# Side-chain swaps in a nanobody designed against a bacterial glycosyltransferase

The target was a bacterial glycosyltransferase family 2 protein, possibly a single domain of it, and the binder was a nanobody (VHH) directed at a largely helical site.

Target sequence: MVSIIIPIFNSENFLDDCLKSISNQTFKDIEVICINDGSTDRSSEIVKKYSVLDSRFELIEQTNGGVSSARNRALEAVKGEYICFVDSDDIISENHIATLSLLSKEIFSDMI

Starting binder sequence: EVQLVESGGGLVQAGGSLRLSCVASGITLEDNGQAWYRQPPGNERDWVATINGDDIAYADSVKGRFTVSRDNAKNTLYLQMNSLEPEDTATYYCWDHKNDIWGQGTLVTVSS

The predicted pose of the binder on its target:
Amino acid sequence: MVSIIIPIFNSENFLDDCLKSISNQTFKDIEVICINDGSTDRSSEIVKKYSVLDSRFELIEQTNGGVSSARNRALEAVKGEYICFVDSDDIISENHIATLSLLSKEIFSDMI
Amino acid sequence: EVQLVESGGGLVQAGGSLRLSCVASGITLEDNGQAWYRQPPGNERDWVATINGDDIAYADSVKGRFTVSRDNAKNTLYLQMNSLEPEDTATYYCWDHKNDIWGQGTLVTVSS
């Protein structure tokens, strides 16, 4: 399982496209940990919409503490074997996580 | 033939109530999530509510006034709208997540 961490602050204009690209990943064994870092816009609503449609999405709320604080809070909730950080204003290709999963498998094989 | 057909829209006075229906053909609603959206005149389409099994979320602007429900035996999605305000005037659409299909919409007009 891959844990995708998304720190969110006032990203209402970008977040829907970002979360859609993650929801549509060809690699299905993911958890998506969305940390809302005290947004004052519609960012929280957008995450709630996705969390109902796709149970792999989780929303965690916190008082604004900055991106490092949000990432640290997300790391406490991680259950995946591998971690991937995605910025709330990025769109990832449909095979992005599948490619990362394949590379991780190759690295593990080399270590044994 | 896969389609969603909304009904129940009309003219209502402020403070009134309406119940919208969305009947699905060619798909089963029970197996995935659905949403209601609305498009106010001259504006973008806005999210209203999402339902997926027992999980439900609402936009902040409608929370406590609107209730989404689903009758799986009738393959029908409902939106109960109470305490309607002029700002609720819009064309209301239902949307099916799995198949990415929209209904044709039903117009709701709330007069002051």

The site combined a hydrophobic pair, V52 and L53, with charged E45, K48 and K49. Initially, binder T50 and N52 in CDR2 and W95 and H97 in CDR3 covered the pair. Binder A57 lay against target K48, framework W47 against target E45 and K49, and the backbone of framework D60 hydrogen-bonded to E45.

Numbering is sequential along each chain and follows no antibody scheme. All structures and changes in binding came from computation, not experiment. Each candidate was built from and compared with the best design so far, called the working design.

## T50N and N52Y

In the predictions, T50N with N52Y appeared to compromise binding severely. Binder T50 had rested on target V52 and L53, while N52 had hydrogen-bonded to the V52 backbone. The candidate could not be placed reliably. Added polarity at 50 or a bulky ring at 52 may have disrupted this fit.

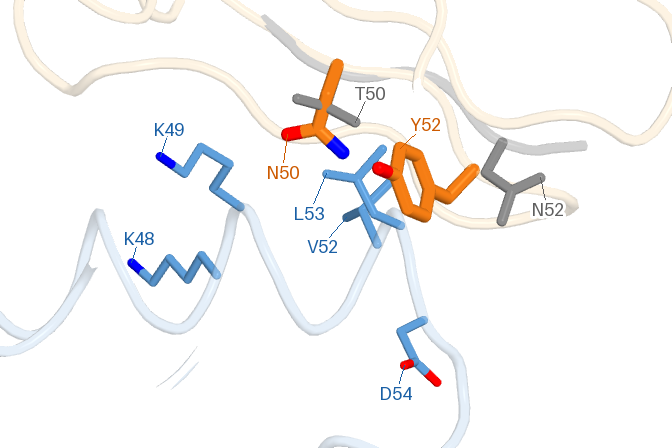
T50N and N52Y overlaid on the earlier pose, with old side chains gray, new ones orange, and target K48, K49, V52, L53 and D54 blue. Only one of the repeated predictions is pictured each time, with dashes for its possible hydrogen bonds; the text goes by what most predictions agree on, which may be fewer bonds.

## I56Y and A57F

With I56Y and A57F, computed binding came out far weaker. In CDR2, I56 had grazed target V52, and A57 had sat against target K48. No dependable pose emerged, possibly because a phenyl ring could not fit where a methyl group had.

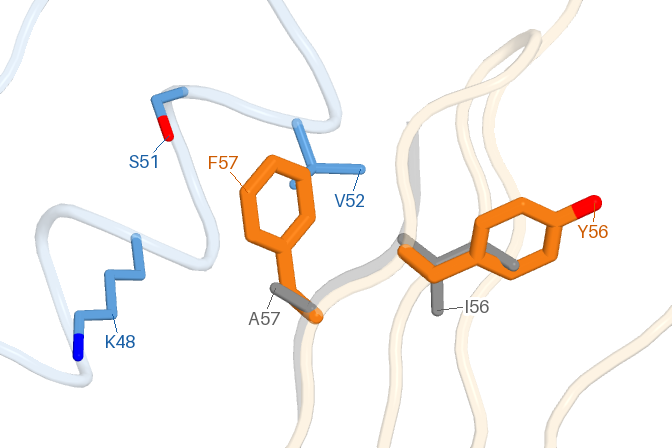
I56Y and A57F overlaid on the earlier pose, near target K48, S51 and V52.

## W95T and H97N

Predicted binding, given W95T and H97N, dropped sharply. Both CDR3 rings had leaned on target L53. Smaller polar side chains would cover a leucine poorly, although the candidate's placement was too uncertain to confirm this.

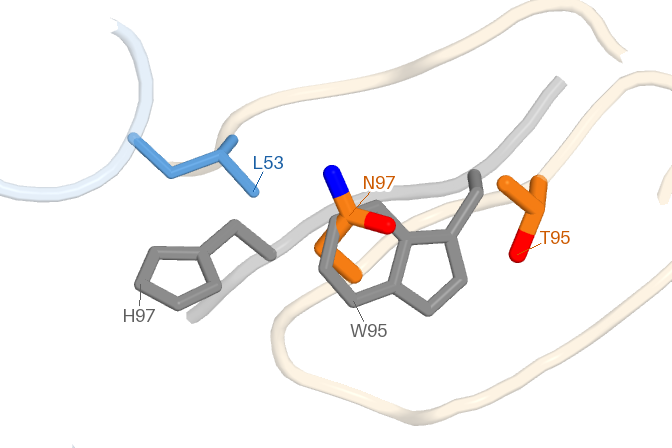
W95T and H97N beside target L53.

## I51Y, A57F and H97V

Given I51Y, A57F and H97V, the nanobody was expected to bind much worse. Binder I51 had only brushed target V52, whereas A57 had met target K48 and H97 target L53. No reliable complex resulted. A57F had now featured in two large losses, but never alone.

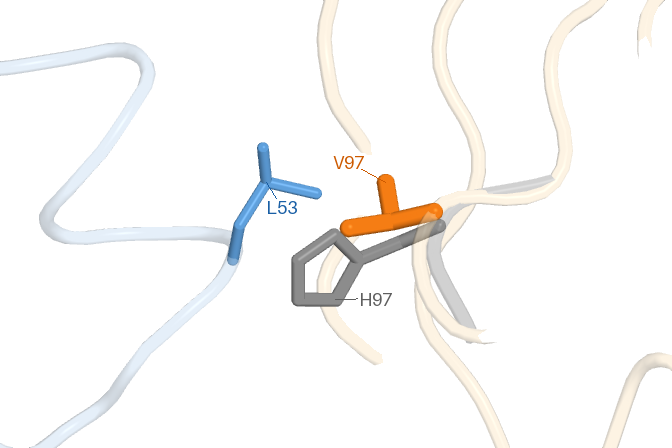
H97V superimposed on the earlier pose, beside target L53.

## D55Y and H97L

The D55Y and H97L candidate was predicted to be a far worse binder than the working design. D55 in CDR2 had scarcely reached target V52, while H97 had contacted target L53. The new contacts could not be established, but hydrophobicity at 97 evidently did not guarantee a fit.

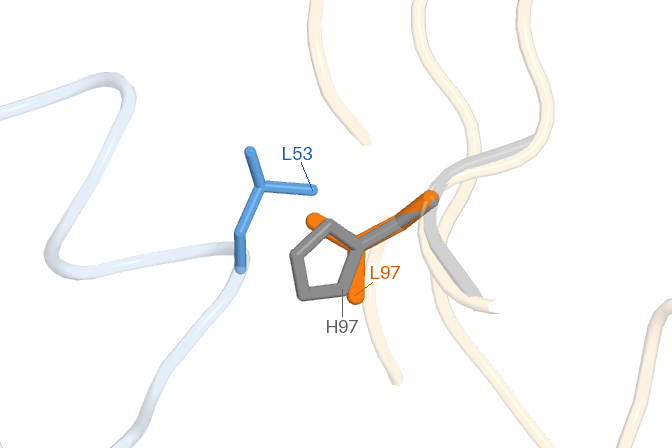
H97L overlaid on the earlier pose, beside target L53.

## T50L, A59F and W95I

In the modelling, T50L, A59F and W95I together appeared roughly neutral. Binder L50 kept target V52 and L53 and added K49, while F59 settled on target E45, which alanine had hardly reached. Framework Y37 gained a hydrogen bond to K49, but I95 lost the tryptophan's contact with L53. These gains and losses may have cancelled, and the swaps were not kept.

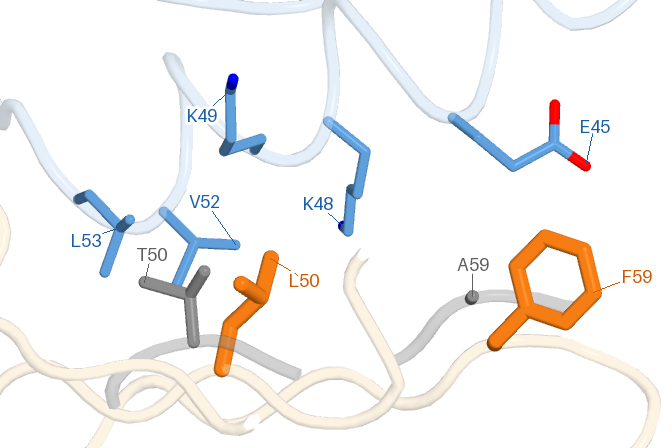
T50L and A59F with target E45, K48, K49, V52 and L53.

## G33A and H97Y

With G33A and H97Y, predicted binding came out stronger. In CDR1, A33 pressed on target L53, which glycine had merely skimmed. Binder Y97 retained L53 and also contacted and hydrogen-bonded to D54 in a target loop, while framework Y37 hydrogen-bonded to target K49. Tyrosine plausibly suited this boundary by offering a ring to the leucine and a hydrogen-bond donor to the aspartate. Both swaps entered the working design, their individual contributions unresolved.

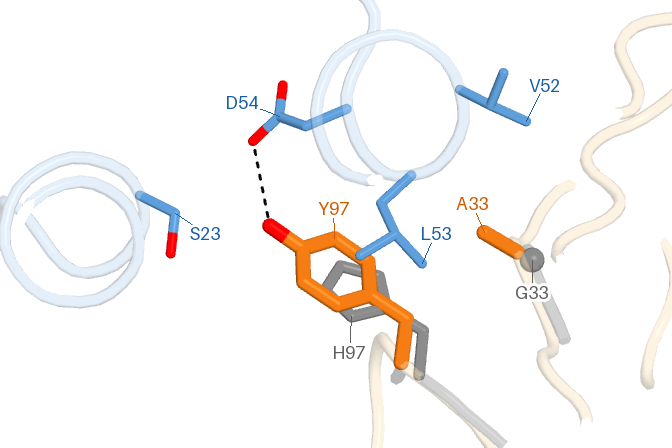
G33A and H97Y with target S23, V52, L53 and D54.

## N52A and Y97F

Computed binding, given N52A and Y97F, fell steeply. Binder N52 had hydrogen-bonded to the backbone of target V52, and Y97 to target D54. Removing the amide and hydroxyl may have cost both anchors, and no credible pose remained.

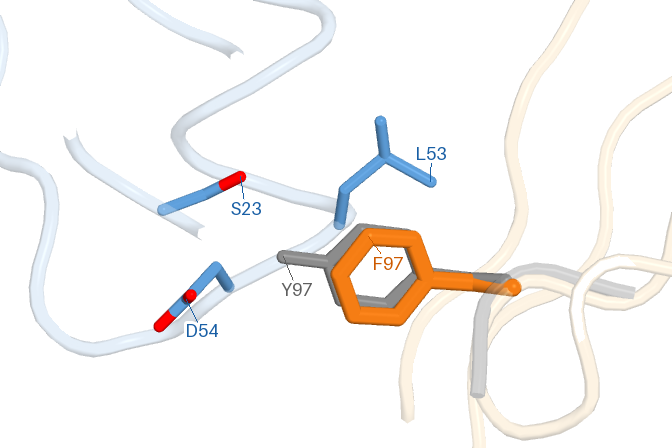
Y97F overlaid on the earlier pose, near target S23, L53 and D54.

## I51V, D55L and W95F

Once given I51V, D55L and W95F, the nanobody was expected to bind worse. Binder positions 51 and 55 kept their respective glancing and close contacts with target V52, but F95 had no stable hold on target L53. The contact of binder A33 with L53 also vanished, as did the hydrogen bonds from Y37 and Y97. The larger tryptophan may have braced these interactions.

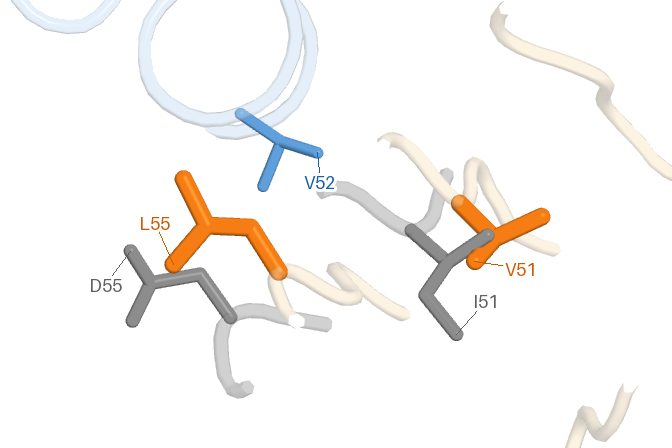
I51V and D55L beside target V52.

## I51P and W95L

The I51P and W95L candidate was modelled as a much poorer binder, with no trustworthy pose. Binder I51 had lain marginally against target V52, so proline may have acted by distorting the CDR2 backbone. Leucine at 95 also offered less surface than the tryptophan that had covered target L53.

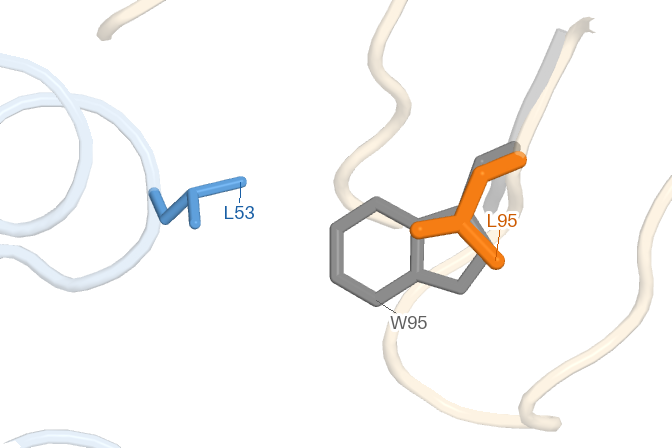
W95L superimposed on the earlier pose, beside target L53.

## D55K, I56T and K98A

According to the calculations, D55K, I56T and K98A appeared to boost binding. The contacts did not explain why: binder K55 touched target V52 less than aspartate had, position 56 still only grazed it, and position 98 in CDR3 had no lasting contact before or after. All three swaps were carried forward.

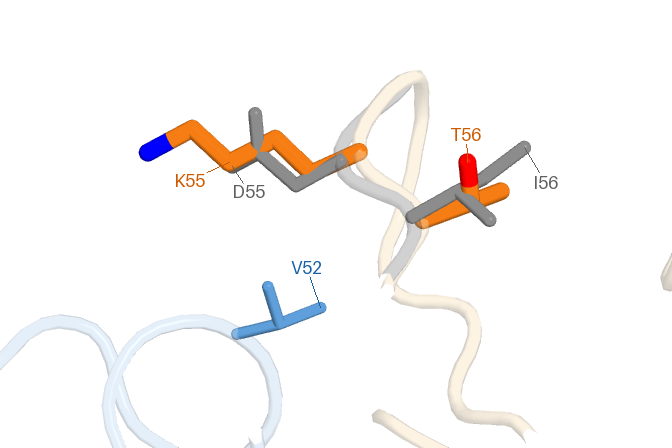
D55K and I56T beside target V52.

## L29V and E30R

With L29V and E30R, predicted binding came out about equal to that of the working design. Neither CDR1 position engaged the target steadily in either form, which may explain why even a charge reversal was tolerated. The candidate was set aside.

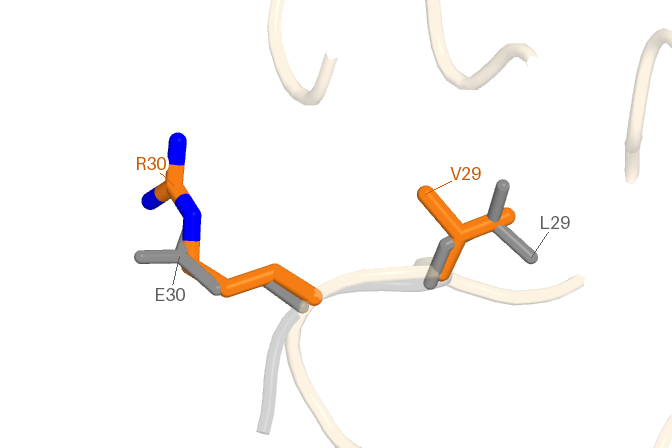
L29V and E30R, with no target residue near enough to draw.

## L29V, Q34L and N99T

Modelled binding, given L29V, Q34L and N99T, rose. None of these positions held a target contact before or after. Elsewhere, however, binder Y97 gained contact with target S23, and binder D100 formed a salt bridge with target K20. The swaps, in CDR1 and CDR3, may have shifted the loops toward these helical residues. All three joined the working design.

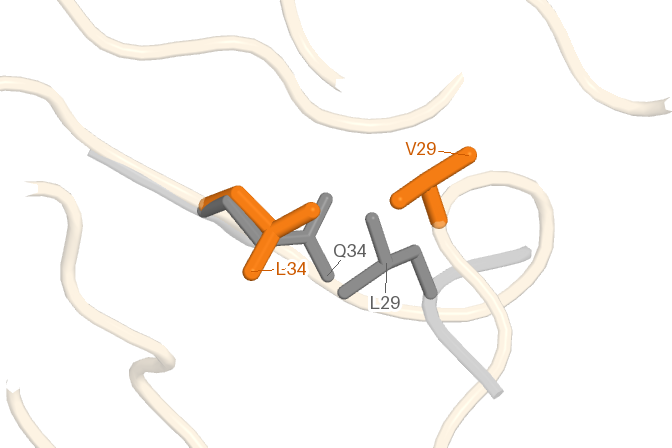
L29V and Q34L, with no target residue near enough to draw.

## K55M and T56M

Given K55M and T56M, the nanobody was expected to bind less well. Binder M55 lay against target V52, as K55 by then did, and position 56 remained peripheral to it. These unchanged contacts left the decline unexplained.

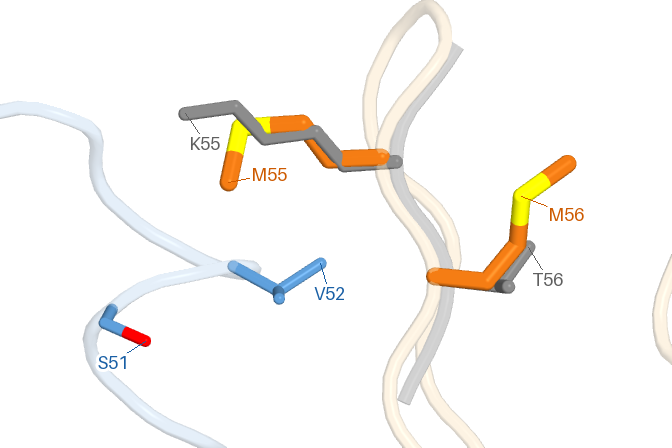
K55M and T56M beside target S51 and V52.

## A33G, Y97D and D100G

The A33G, Y97D and D100G candidate was a far worse binder by prediction. Binder G33 nearly lost target L53, D97 kept L53 but lost target S23 and D54, and G100 gave up the salt bridge to target K20. Aspartate at 97 may also have repelled D54. Renewed contact between framework D60 and target E45 did not compensate.

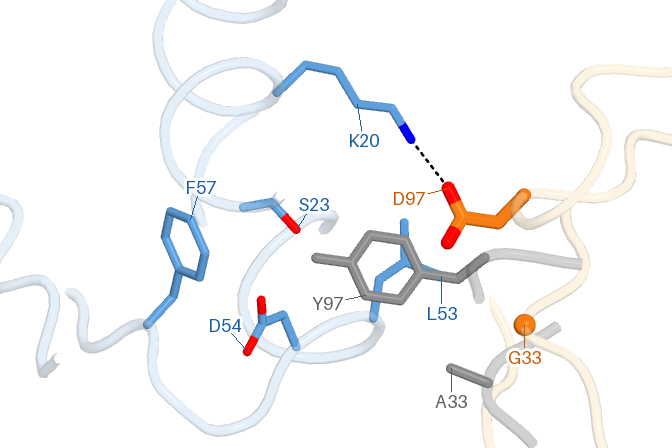
A33G and Y97D with target K20, S23, L53, D54 and F57.

## T56G, A57N and Y97F

In the predictions, T56G, A57N and Y97F appeared to weaken binding greatly. Binder T56 had skimmed target V52, A57 had come to rest on it, and Y97 had spanned target S23, L53 and D54. Without a reliable pose, a looser backbone at 56, polarity at 57 and the missing hydroxyl at 97 all remained possible causes.

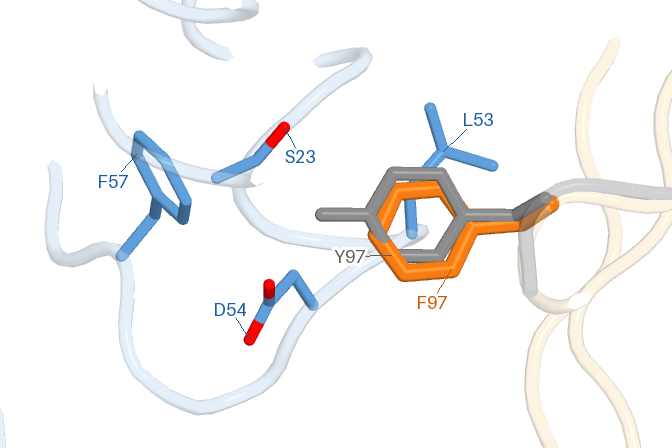
Y97F overlaid on the earlier pose, near target S23, L53, D54 and F57.

## The final design and the target's preferences

The best design carried L29V, G33A, Q34L, D55K, I56T, H97Y, K98A and N99T. It was predicted to bind far better than the starting nanobody, with moderate confidence in its interface.

Final binder sequence: EVQLVESGGGLVQAGGSLRLSCVASGITVEDNALAWYRQPPGNERDWVATINGDKTAYADSVKGRFTVSRDNAKNTLYLQMNSLEPEDTATYYCWDYATDIWGQGTLVTVSS

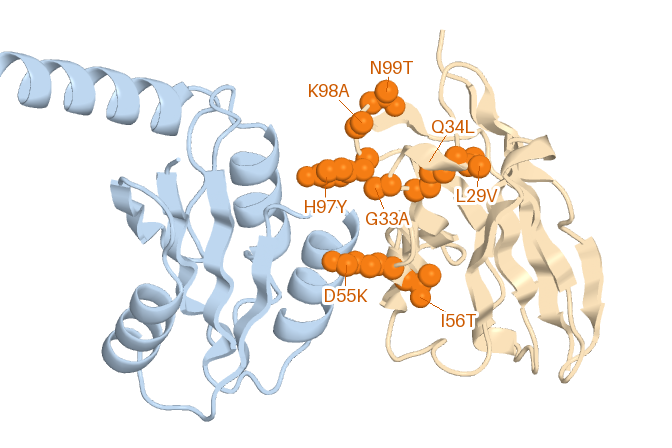
The final complex, with the target pale blue, the binder pale orange and side chains that differ from the start as orange spheres.

Because swaps always came in groups, preferences at single positions were inferred. The predictions favored enclosing target V52 and L53 with alanine at binder positions 33 and 57, threonine or possibly leucine at 50, and large rings at W95 and Y97. Around this core they favored polar links from binder to target: N52 to the backbone of V52 and L53, Y97 to D54, Y37 to K49 and D100 to K20. Framework W47, never varied, covered target E45 and K49.

The predictions argued against replacing binder N52, putting bulky or polar side chains at 57, introducing proline at 51, or shrinking W95 without compensating contacts. At 97 they favored tyrosine, with both ring and hydroxyl, over phenylalanine and over aliphatic, small polar or acidic side chains.